# Substitutions in a nanobody against UreD

The target is the urease accessory protein UreD: MTAAGVRATARIGARGDGRGGTSLPVLEGEGPLALRRTRASGSEARVMLVGAMSGPLGGDHFTVEATVAAGARLHVGSAAATIALPGQAKGEARYDVLLDVAAGGELRWLPEQLISAGGSELYVSTRIDLEPGARLVFREEQVLGRVGEEPGRLTSRLTLRIGGRAVLDQELACGPGAPGGWDGPAVLGGHRALGQLVVVRPEFEREPVRARLLGESAALTPLGGAAALVTALAPDALLLRRVLDEALSSLG

The starting nanobody, numbered sequentially along its chain, is: QVQLQESGGGLVQPGGSLTLSCAASGYISLFAIFGWFRQAPGKENEGVAAILRITGGTTYADSVKGRFTISRDNAKDTVYLRMNSLKPEDTAIYYCASSRGFFTSRANFAYWGQGTQVTVSS

The two are predicted to dock like this:
């Protein structure tokens, strides 16, 4: 990593292969954003984000784009947690995720957690654009600091549009240097892991998900149209993942 | 579009009690903080109490600690302010507000209700 920060873009493009499976005509890594196709079963293509496990550093600007065409099924995961770290370059790091899924396409976006390490400053922007009839499973997990460590400054924006209509637009901001409020840190309690699961299925239009609590600090919420959201807080990453996995399993 | 609607205001004698309700329509993140604010005539808007929807964690202005309780019912998308031991100084229009998501800053309350009048007088 250099004092000027690293700028990198990775791109994944998936489409049907004419035989009931999925081809990846676009699979382009760059610098610290390495992509590797891994073994998958059935009609799914599976891609692993490998790299950027000790970054982004301050001043870095990473972008990951995934486009899923009709008839394609894409699974994207990562090899390890992403750790935002301070660097020599001045300024906030940026991590942009741009996801596009056509009607009849399916994306499962299930990376490992993002850790906001002490001294880091990171802005994450995730934009998800779906055609009506697209399918999505999206998971995002943020851990505030490593064990025993003060968190870095993290801002995270998540937007979901279906057929051009905004369905979810949320921003989270945490850590030192964030604007203060009414004992905002106190209202968080001992929870240091935050997570969300967005599930979009056409079946939810006909049989909407019912809102329900998922334990003490998590809930399932229907969003307009074919979307559902799981929102969770947990004391640590292990408990958070357990809650999100159980919630996803309960949705079939 | 998110809309917030307060109810439960009214006239009450000093020492009395009153419970305000705030019902939300539209989607508000469970990471959101709901707050109650008040504005007395000729004074600036001041924060009264806040609650983080997902955990139920709360905070209060010093002037109301021990007398007011904020609570929520996430299934009904409703937040409450139970006010006990009311004083004439508590007379104000009370506003419900919600952030768009989790913030440690009070400046980012994005959604506001129309307000409900609370009057404490003999």
């Amino acid at each position: 990593m250099t004092a000027a920060g690293v700028r990198a873009t990775a791109r994944i493009g998936a489409r049907g292969d004419g035989r009931g499976g999925t081809s990846l005509p676009v699979l382009e890594g760059e610098g610290p954003l390495a992509l590797r196709r891994t073994r998958a079963s059935g009609s799914e293509a599976r891609v692993m984000l490998v790299g950027a496990m000790s970054g982004p550093l301050g001043g870095d600007h990473f972008t990951v784009e995934a486009t899923v065409a009709a008839g394609a099924r894409l699974h994207v995961g990562s090899a390890a947690a992403t750790i935002a770290l301070p660097g020599q370059a001045k300024g906030e790091a940026r991590y942009d995720v741009l996801l596009d899924v056509a009607a009849g396409g399916e994306l499962r976006w299930l990376p490992e957690q993002l850790i906001s390490a002490g001294g880091s400053e990171l802005y994450v922007s995730t934009r998800i654009d779906l055609e009506p009839g697209a399918r999505l499973v999206f998971r995002e997990e943020q851990v505030l600091g490593r064990v025993g460590e003060e968190p870095g400054r993290l801002t995270s924006r998540l937007t979901l549009r279906i057929g051009g209509r905004a369905v979810l637009d949320q921003e989270l901001a945490c850590g030192p240097g964030a604007p203060g409020g009414w004992d905002g840190p106190a209202v968080l309690g001992g929870h240091r892991a935050l997570g969300q699961l967005v599930v979009v299925r056409p079946e939810f239009e006909r049989e909407p998900v019912r809102a329900r609590l998922l334990g003490e600090s998590a809930a399932l919420t229907p969003l307009g149209g074919a979307a559902a959201l799981v929102t969770a807080l947990a004391p640590d990453a292990l408990l958070l993942r357990r809650v999100l996995d159980e919630a996803l399993s309960s949705l079939g | 579009q998110v809309q917030l609607q307060e109810s439960g205001g009214g006239l009450v004698q000093p020492g009395g009690s009153l419970t305000l309700s705030c019902a939300a329509s539209g989607y508000i993140s469970l990471f959101a903080i709901f707050g109650w604010f008040r504005q007395a005539p000729g004074k600036e808007n001041e924060g009264v109490a806040a609650i983080l929807r997902i955990t139920g964690g709360t905070t209060y202005a010093d002037s109301v600690k021990g007398r007011f309780t904020i609570s929520r019912d996430n299934a009904k998308d409703t937040v409450y302010l139970r006010m006990n031991s009311l004083k004439p100084e508590d007379t104000a229009i009370y506003y419900c507000a919600s952030s768009r998501g989790f913030f440690t800053s009070r400046a980012n309350f994005a959604y506001w209700g129309q307000g409900t009048q609370v009057t404490v007088s003999s």

All structures and binding outcomes here are computed predictions, not measurements.

## 1. I54->L, G57->N and R106->P

In the binder's CDR2, I54 lies against target S217, T231, A232 and L233, while G57 grazes target V187. R106, in CDR3, rests on target W182.

According to the prediction, these substitutions together make the binder better at holding the target, and all carry forward into the current lead.

L54 adds target A218, N57 meets V187 and hydrogen-bonds to its backbone, and P106 has no consistent contact. Binder T55 loses its own bond to V187 as other contacts rearrange. A closer CDR2 fit may help, but no single substitution can take the credit.

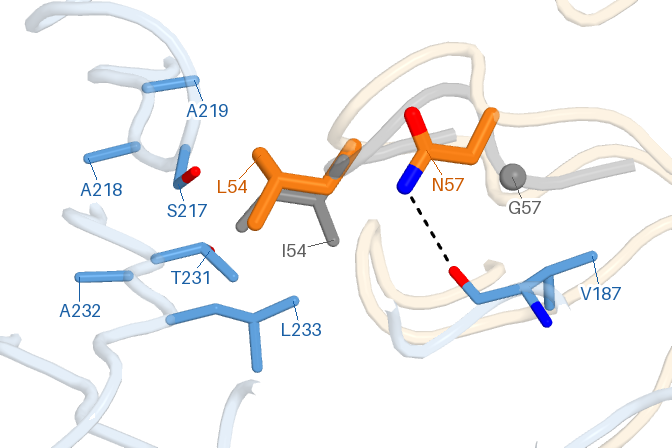
I54->L and G57->N near target V187, S217 and T231–L233, with old side chains gray, new ones orange and target residues blue. In every panel, a dashed line is a polar contact in that particular model; the description keeps to bonds found in a majority of the models.

## 2. L54->G

Binder L54 covers target S217, A218 and T231–L233.

This substitution is expected to weaken the complex.

The variant has no reliable docked position. Glycine removes the side chain and loosens the backbone, probably leaving this largely nonpolar patch uncovered.

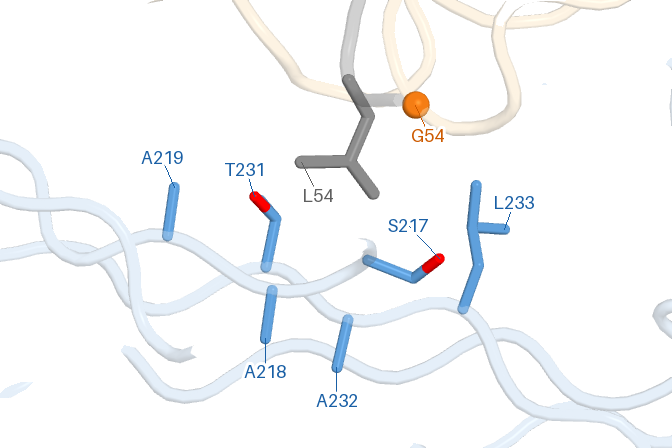
L54->G beside target S217–A219 and T231–L233.

## 3. L30->I

L30, in the binder's CDR1, leans on target T231.

There is reason to expect that L30->I makes binding much weaker.

No dependable binding mode emerges. The modest original contact doesn't explain so large an effect, though isoleucine branches closer to the backbone and might distort CDR1.

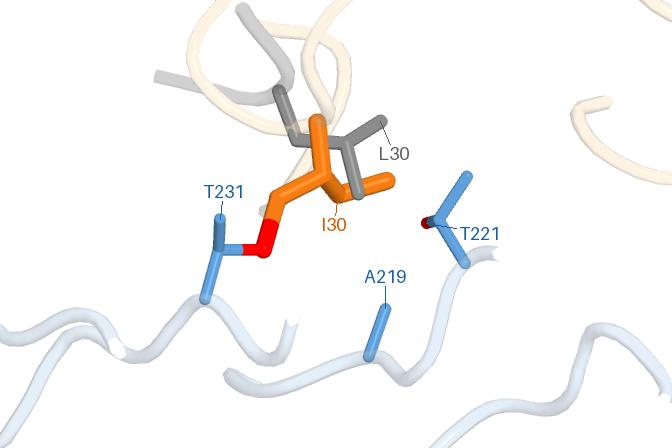
L30->I with target A219, T221 and T231.

## 4. L52->F

L52, in the binder's CDR2, only brushes target V187 and L233.

The L52->F variant's predicted binding falls short of the current lead's.

F52 engages both residues more fully, but binder L54 loses target A232 and binder F102 loses target L233. The ring seems to gain its contacts by crowding its neighbours.

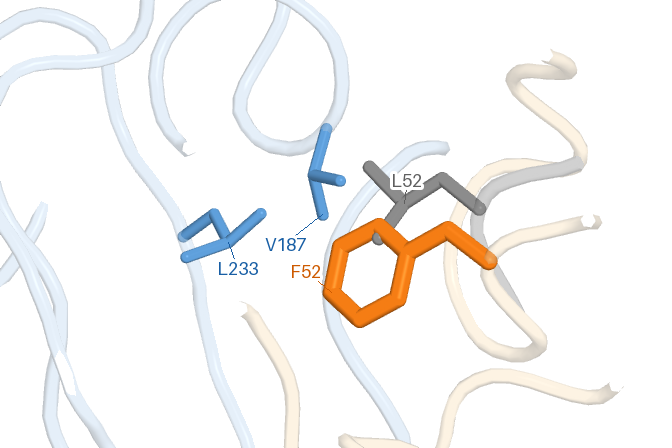
L52->F with target V187 and L233.

## 5. F102->I

F102, in the binder's CDR3, sits against target L188, L194 and L233.

Assessed for binding, the F102->I variant is predicted to hold more strongly than the current lead, and it takes over that role.

I102 gives up L194, keeps L188 and L233, and forms backbone hydrogen bonds with target A173 and G175. Isoleucine is smaller and favors an extended backbone, which plausibly helps CDR3 pair with this target strand.

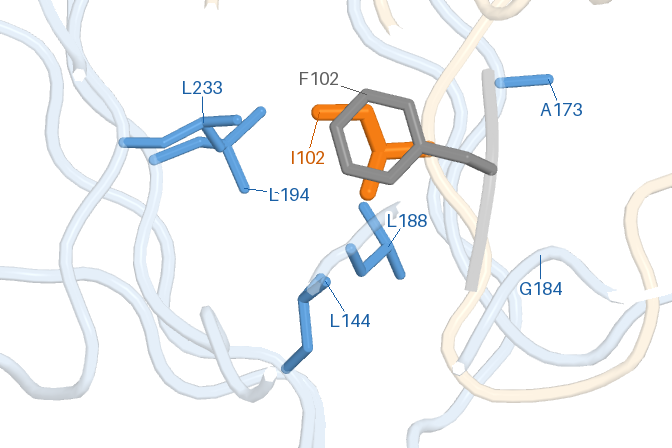
F102->I among target A173, L188, L194 and L233.

## 6. F31->W

F31, in the binder's CDR1, nestles among target L172, L194, Q196 and T231–L233.

According to the prediction, F31->W makes the binder far worse at holding the target.

W31 keeps those partners and even hydrogen-bonds to Q196. Binder F103 gains target A173, while binder I102 loses target L233. These changes don't account for the size of the drop, but the larger ring may strain a site that phenylalanine already fills.

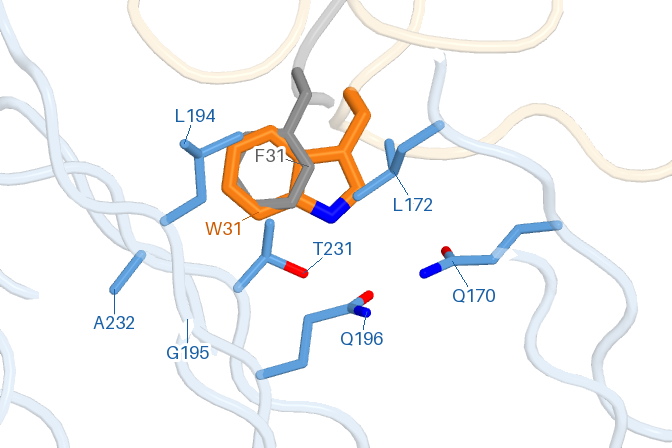
F31->W with target L172, L194, Q196, T231 and A232.

## 7. Y27->G, F31->Y and L52->R

Binder Y27, in CDR1, contacts target L168 and hydrogen-bonds to target Q170. Binder F31 occupies its site by target L172 and L194, and binder L52 touches target V187.

The combination is expected to weaken the complex severely.

The variant cannot be placed with confidence. Losing the Y27 ring, adding a hydroxyl to the snug 31 site and putting a charge beside V187 could each hurt, and their effects can't be separated.

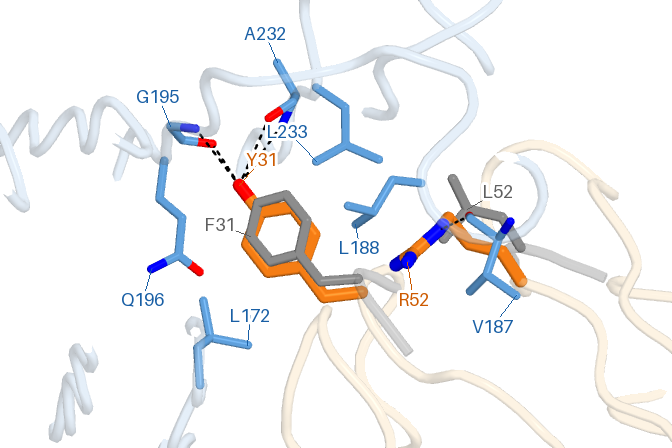
F31->Y and L52->R near target L172, V187, L188, Q196 and L233.

## 8. S29->A, F31->W and R100->I

In the binder's CDR1, S29 skims target Q170 and L172, and F31 sits between target L172 and L233. Binder R100, in CDR3, forms a salt bridge with target E171.

There is reason to expect much weaker binding from this set.

No trustworthy arrangement is found. Isoleucine cannot form the salt bridge, but F31->W is very damaging by itself, so this says little about positions 29 and 100.

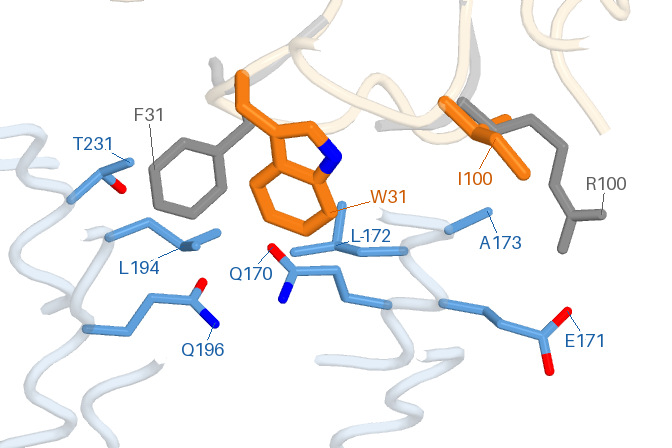
F31->W and R100->I, laid onto the earlier design's pose, with target Q170–A173, L194 and Q196.

## 9. F103->P

F103, in the binder's CDR3, lies along target G175, P176 and G177.

The F103->P variant is predicted to underperform the current lead in binding.

P103 leaves that stretch and makes only glancing contact with target G184 and P185. Glycines expose flat backbone that suits an aromatic ring. Proline probably forfeits that fit and may also bend the loop next to binder I102.

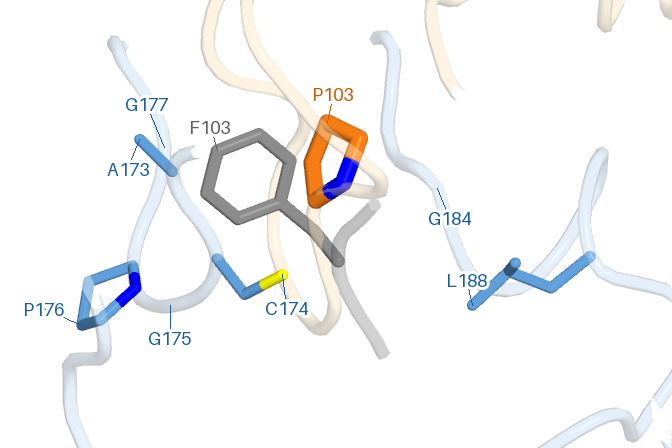
F103->P with target A173–G177, G184 and L188.

## 10. Y27->N, T59->M and G101->I

Binder Y27 meets target L168 and Q170, and binder T59, in CDR2, rests on target W182 and V187. Binder G101, in CDR3, lightly touches target A173.

This variant is modelled as binding less strongly than the current lead.

M59 adds target A186 and I101 reaches target L172, but N27 has no lasting contact and binder I102 loses target L233. The lost tyrosine contacts may outweigh the gains, though none of these substitutions is tested alone.

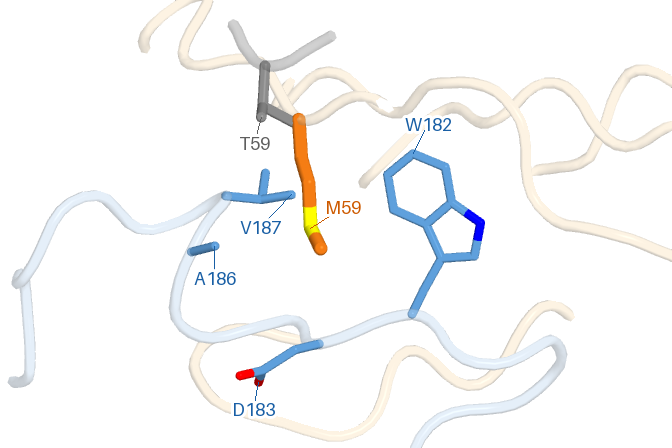
T59->M with target W182, D183, A186 and V187.

## 11. S29->G, F31->K and G101->T

Binder S29 and G101 sit at the margins of target Q170–A173, while binder F31 is surrounded by target L172, L194, Q196 and T231–L233.

According to the prediction, this trio leaves the binder far worse at holding the target.

The complex has no well-defined geometry. A charged lysine in the mostly hydrophobic 31 site is a likely culprit, but the other substitutions may contribute.

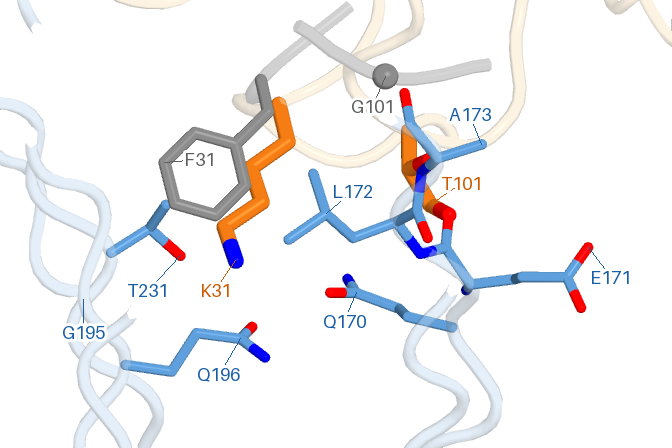
F31->K and G101->T with target Q170–A173, Q196 and T231.

## 12. T59->Y, S105->N and A107->N

Binder T59 contacts target W182 and V187. In CDR3, S105 grazes target E150, P176, G177, G184 and P185, and A107 shares a backbone hydrogen bond with W182.

Together, these substitutions are expected to weaken the complex greatly.

Y59 keeps W182 but trades V187 for target G181, N105 just reaches target D183, and N107 loses its hold. Binder L30 also leaves target T231. Larger side chains may collectively disrupt the fit around the W182 loop.

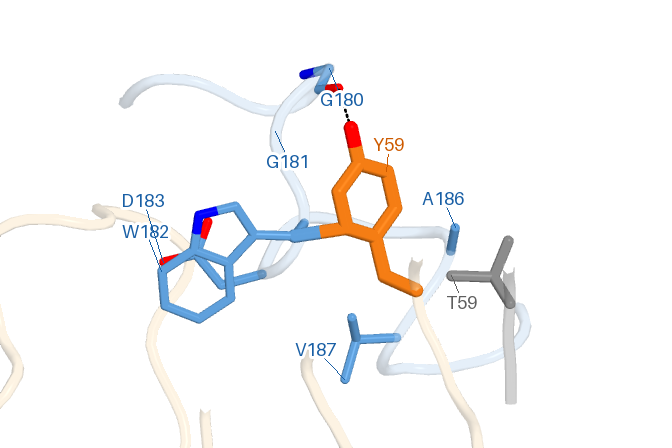
T59->Y with target G180–D183, A186 and V187.

## 13. N57->D

Binder N57 lies against target V187 and hydrogen-bonds to its backbone.

The prediction suggests that N57->D probably makes binding weaker, though this is not certain.

D57 loses V187 and only skims target G189. Asparagine's amide can donate a hydrogen bond to a backbone carbonyl, whereas charged aspartate cannot, which could explain the loss.

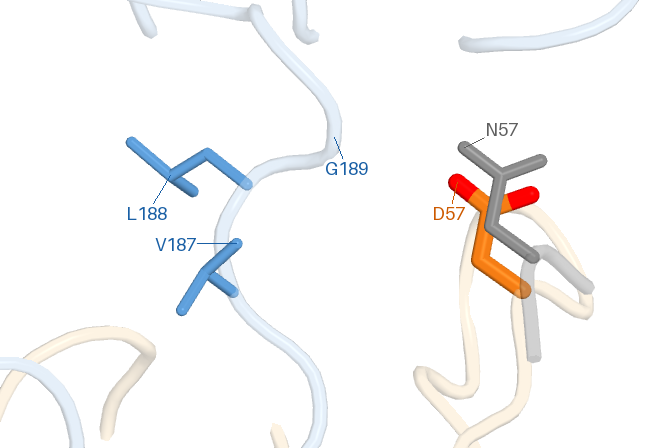
N57->D beside target V187, L188 and G189.

## 14. S105->G

Binder S105 makes only faint contacts with target E150, P176, G177, G184 and P185.

The S105->G variant's predicted binding outperforms the current lead's, so it becomes the current lead.

G105 forms a backbone hydrogen bond with target P176. Binder R100 gains a backbone bond with target A173, binder F103 also meets A173, and binder L54 reaches target A219. Glycine's small size and backbone freedom probably let CDR3 settle closer.

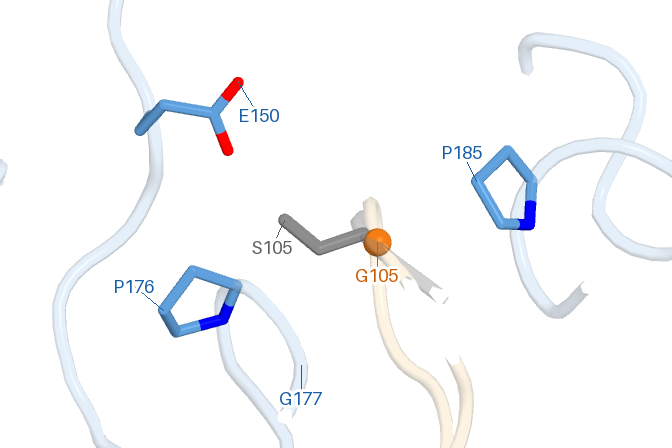
S105->G with target E150, P176, G177 and P185.

## 15. L52->D

Binder L52 now contacts target V187, L188 and L233.

The L52->D variant is predicted to bind far less strongly than the current lead.

It has no convincing bound position. Burying a carboxylate among aliphatic side chains would cost hydration with no charge partner in return. Together with L52->F, this suggests that both size and hydrophobicity matter here.

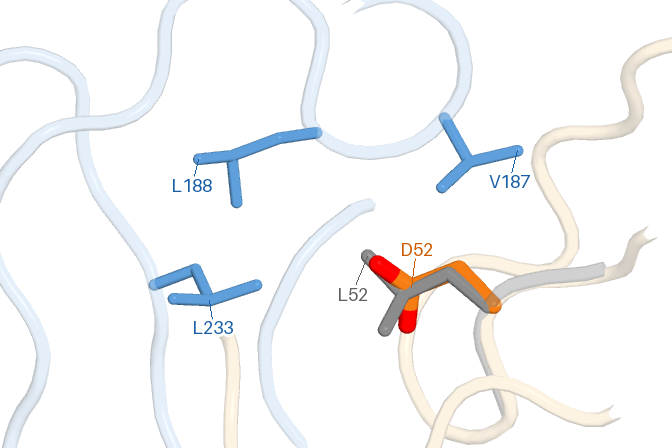
L52->D, laid onto the earlier design's pose, with target V187, L188 and L233.

## The final design and what UreD wants

The best design is variant 14, which carries I54->L, G57->N, F102->I, S105->G and R106->P. It is predicted to bind far better than the starting nanobody, with a confidently modelled interface.

Its sequence is: QVQLQESGGGLVQPGGSLTLSCAASGYISLFAIFGWFRQAPGKENEGVAAILRLTGNTTYADSVKGRFTISRDNAKDTVYLRMNSLKPEDTAIYYCASSRGIFTGPANFAYWGQGTQVTVSS

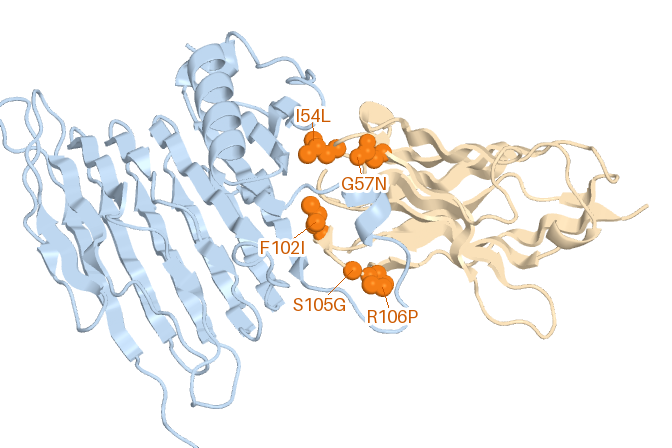
The whole final complex, with the target pale blue, the binder pale orange and side chains that differ from the start as orange spheres.

The predictions favor closely fitted hydrophobic side chains over the target surface formed by L172, V187, L188, L194 and T231–L233. On the binder, that means phenylalanine at 31, leucine at 30, 52 and 54, and isoleucine at 102.

They also favor a CDR3 that pairs its backbone with target A173, G175 and P176, helped by I102 and a glycine at 105, with an aromatic ring at 103 alongside. Target W182 is held by binder F37, A50, T59, P106, A107 and F109, although none of these is tested alone.

Among polar contacts, the predictions tentatively favor a neutral hydrogen-bond donor at binder 57 for the backbone of target V187. Binder Y27 with target Q170 and binder R100 with target E171 also look worth keeping, on evidence from combined substitutions only.

The predictions argue against larger rings at binder 31 or 52, charge in the hydrophobic patch, isoleucine at 30, glycine at 54 and proline at 103. On this target, an extra contact appears to be worth little if it displaces a neighbour.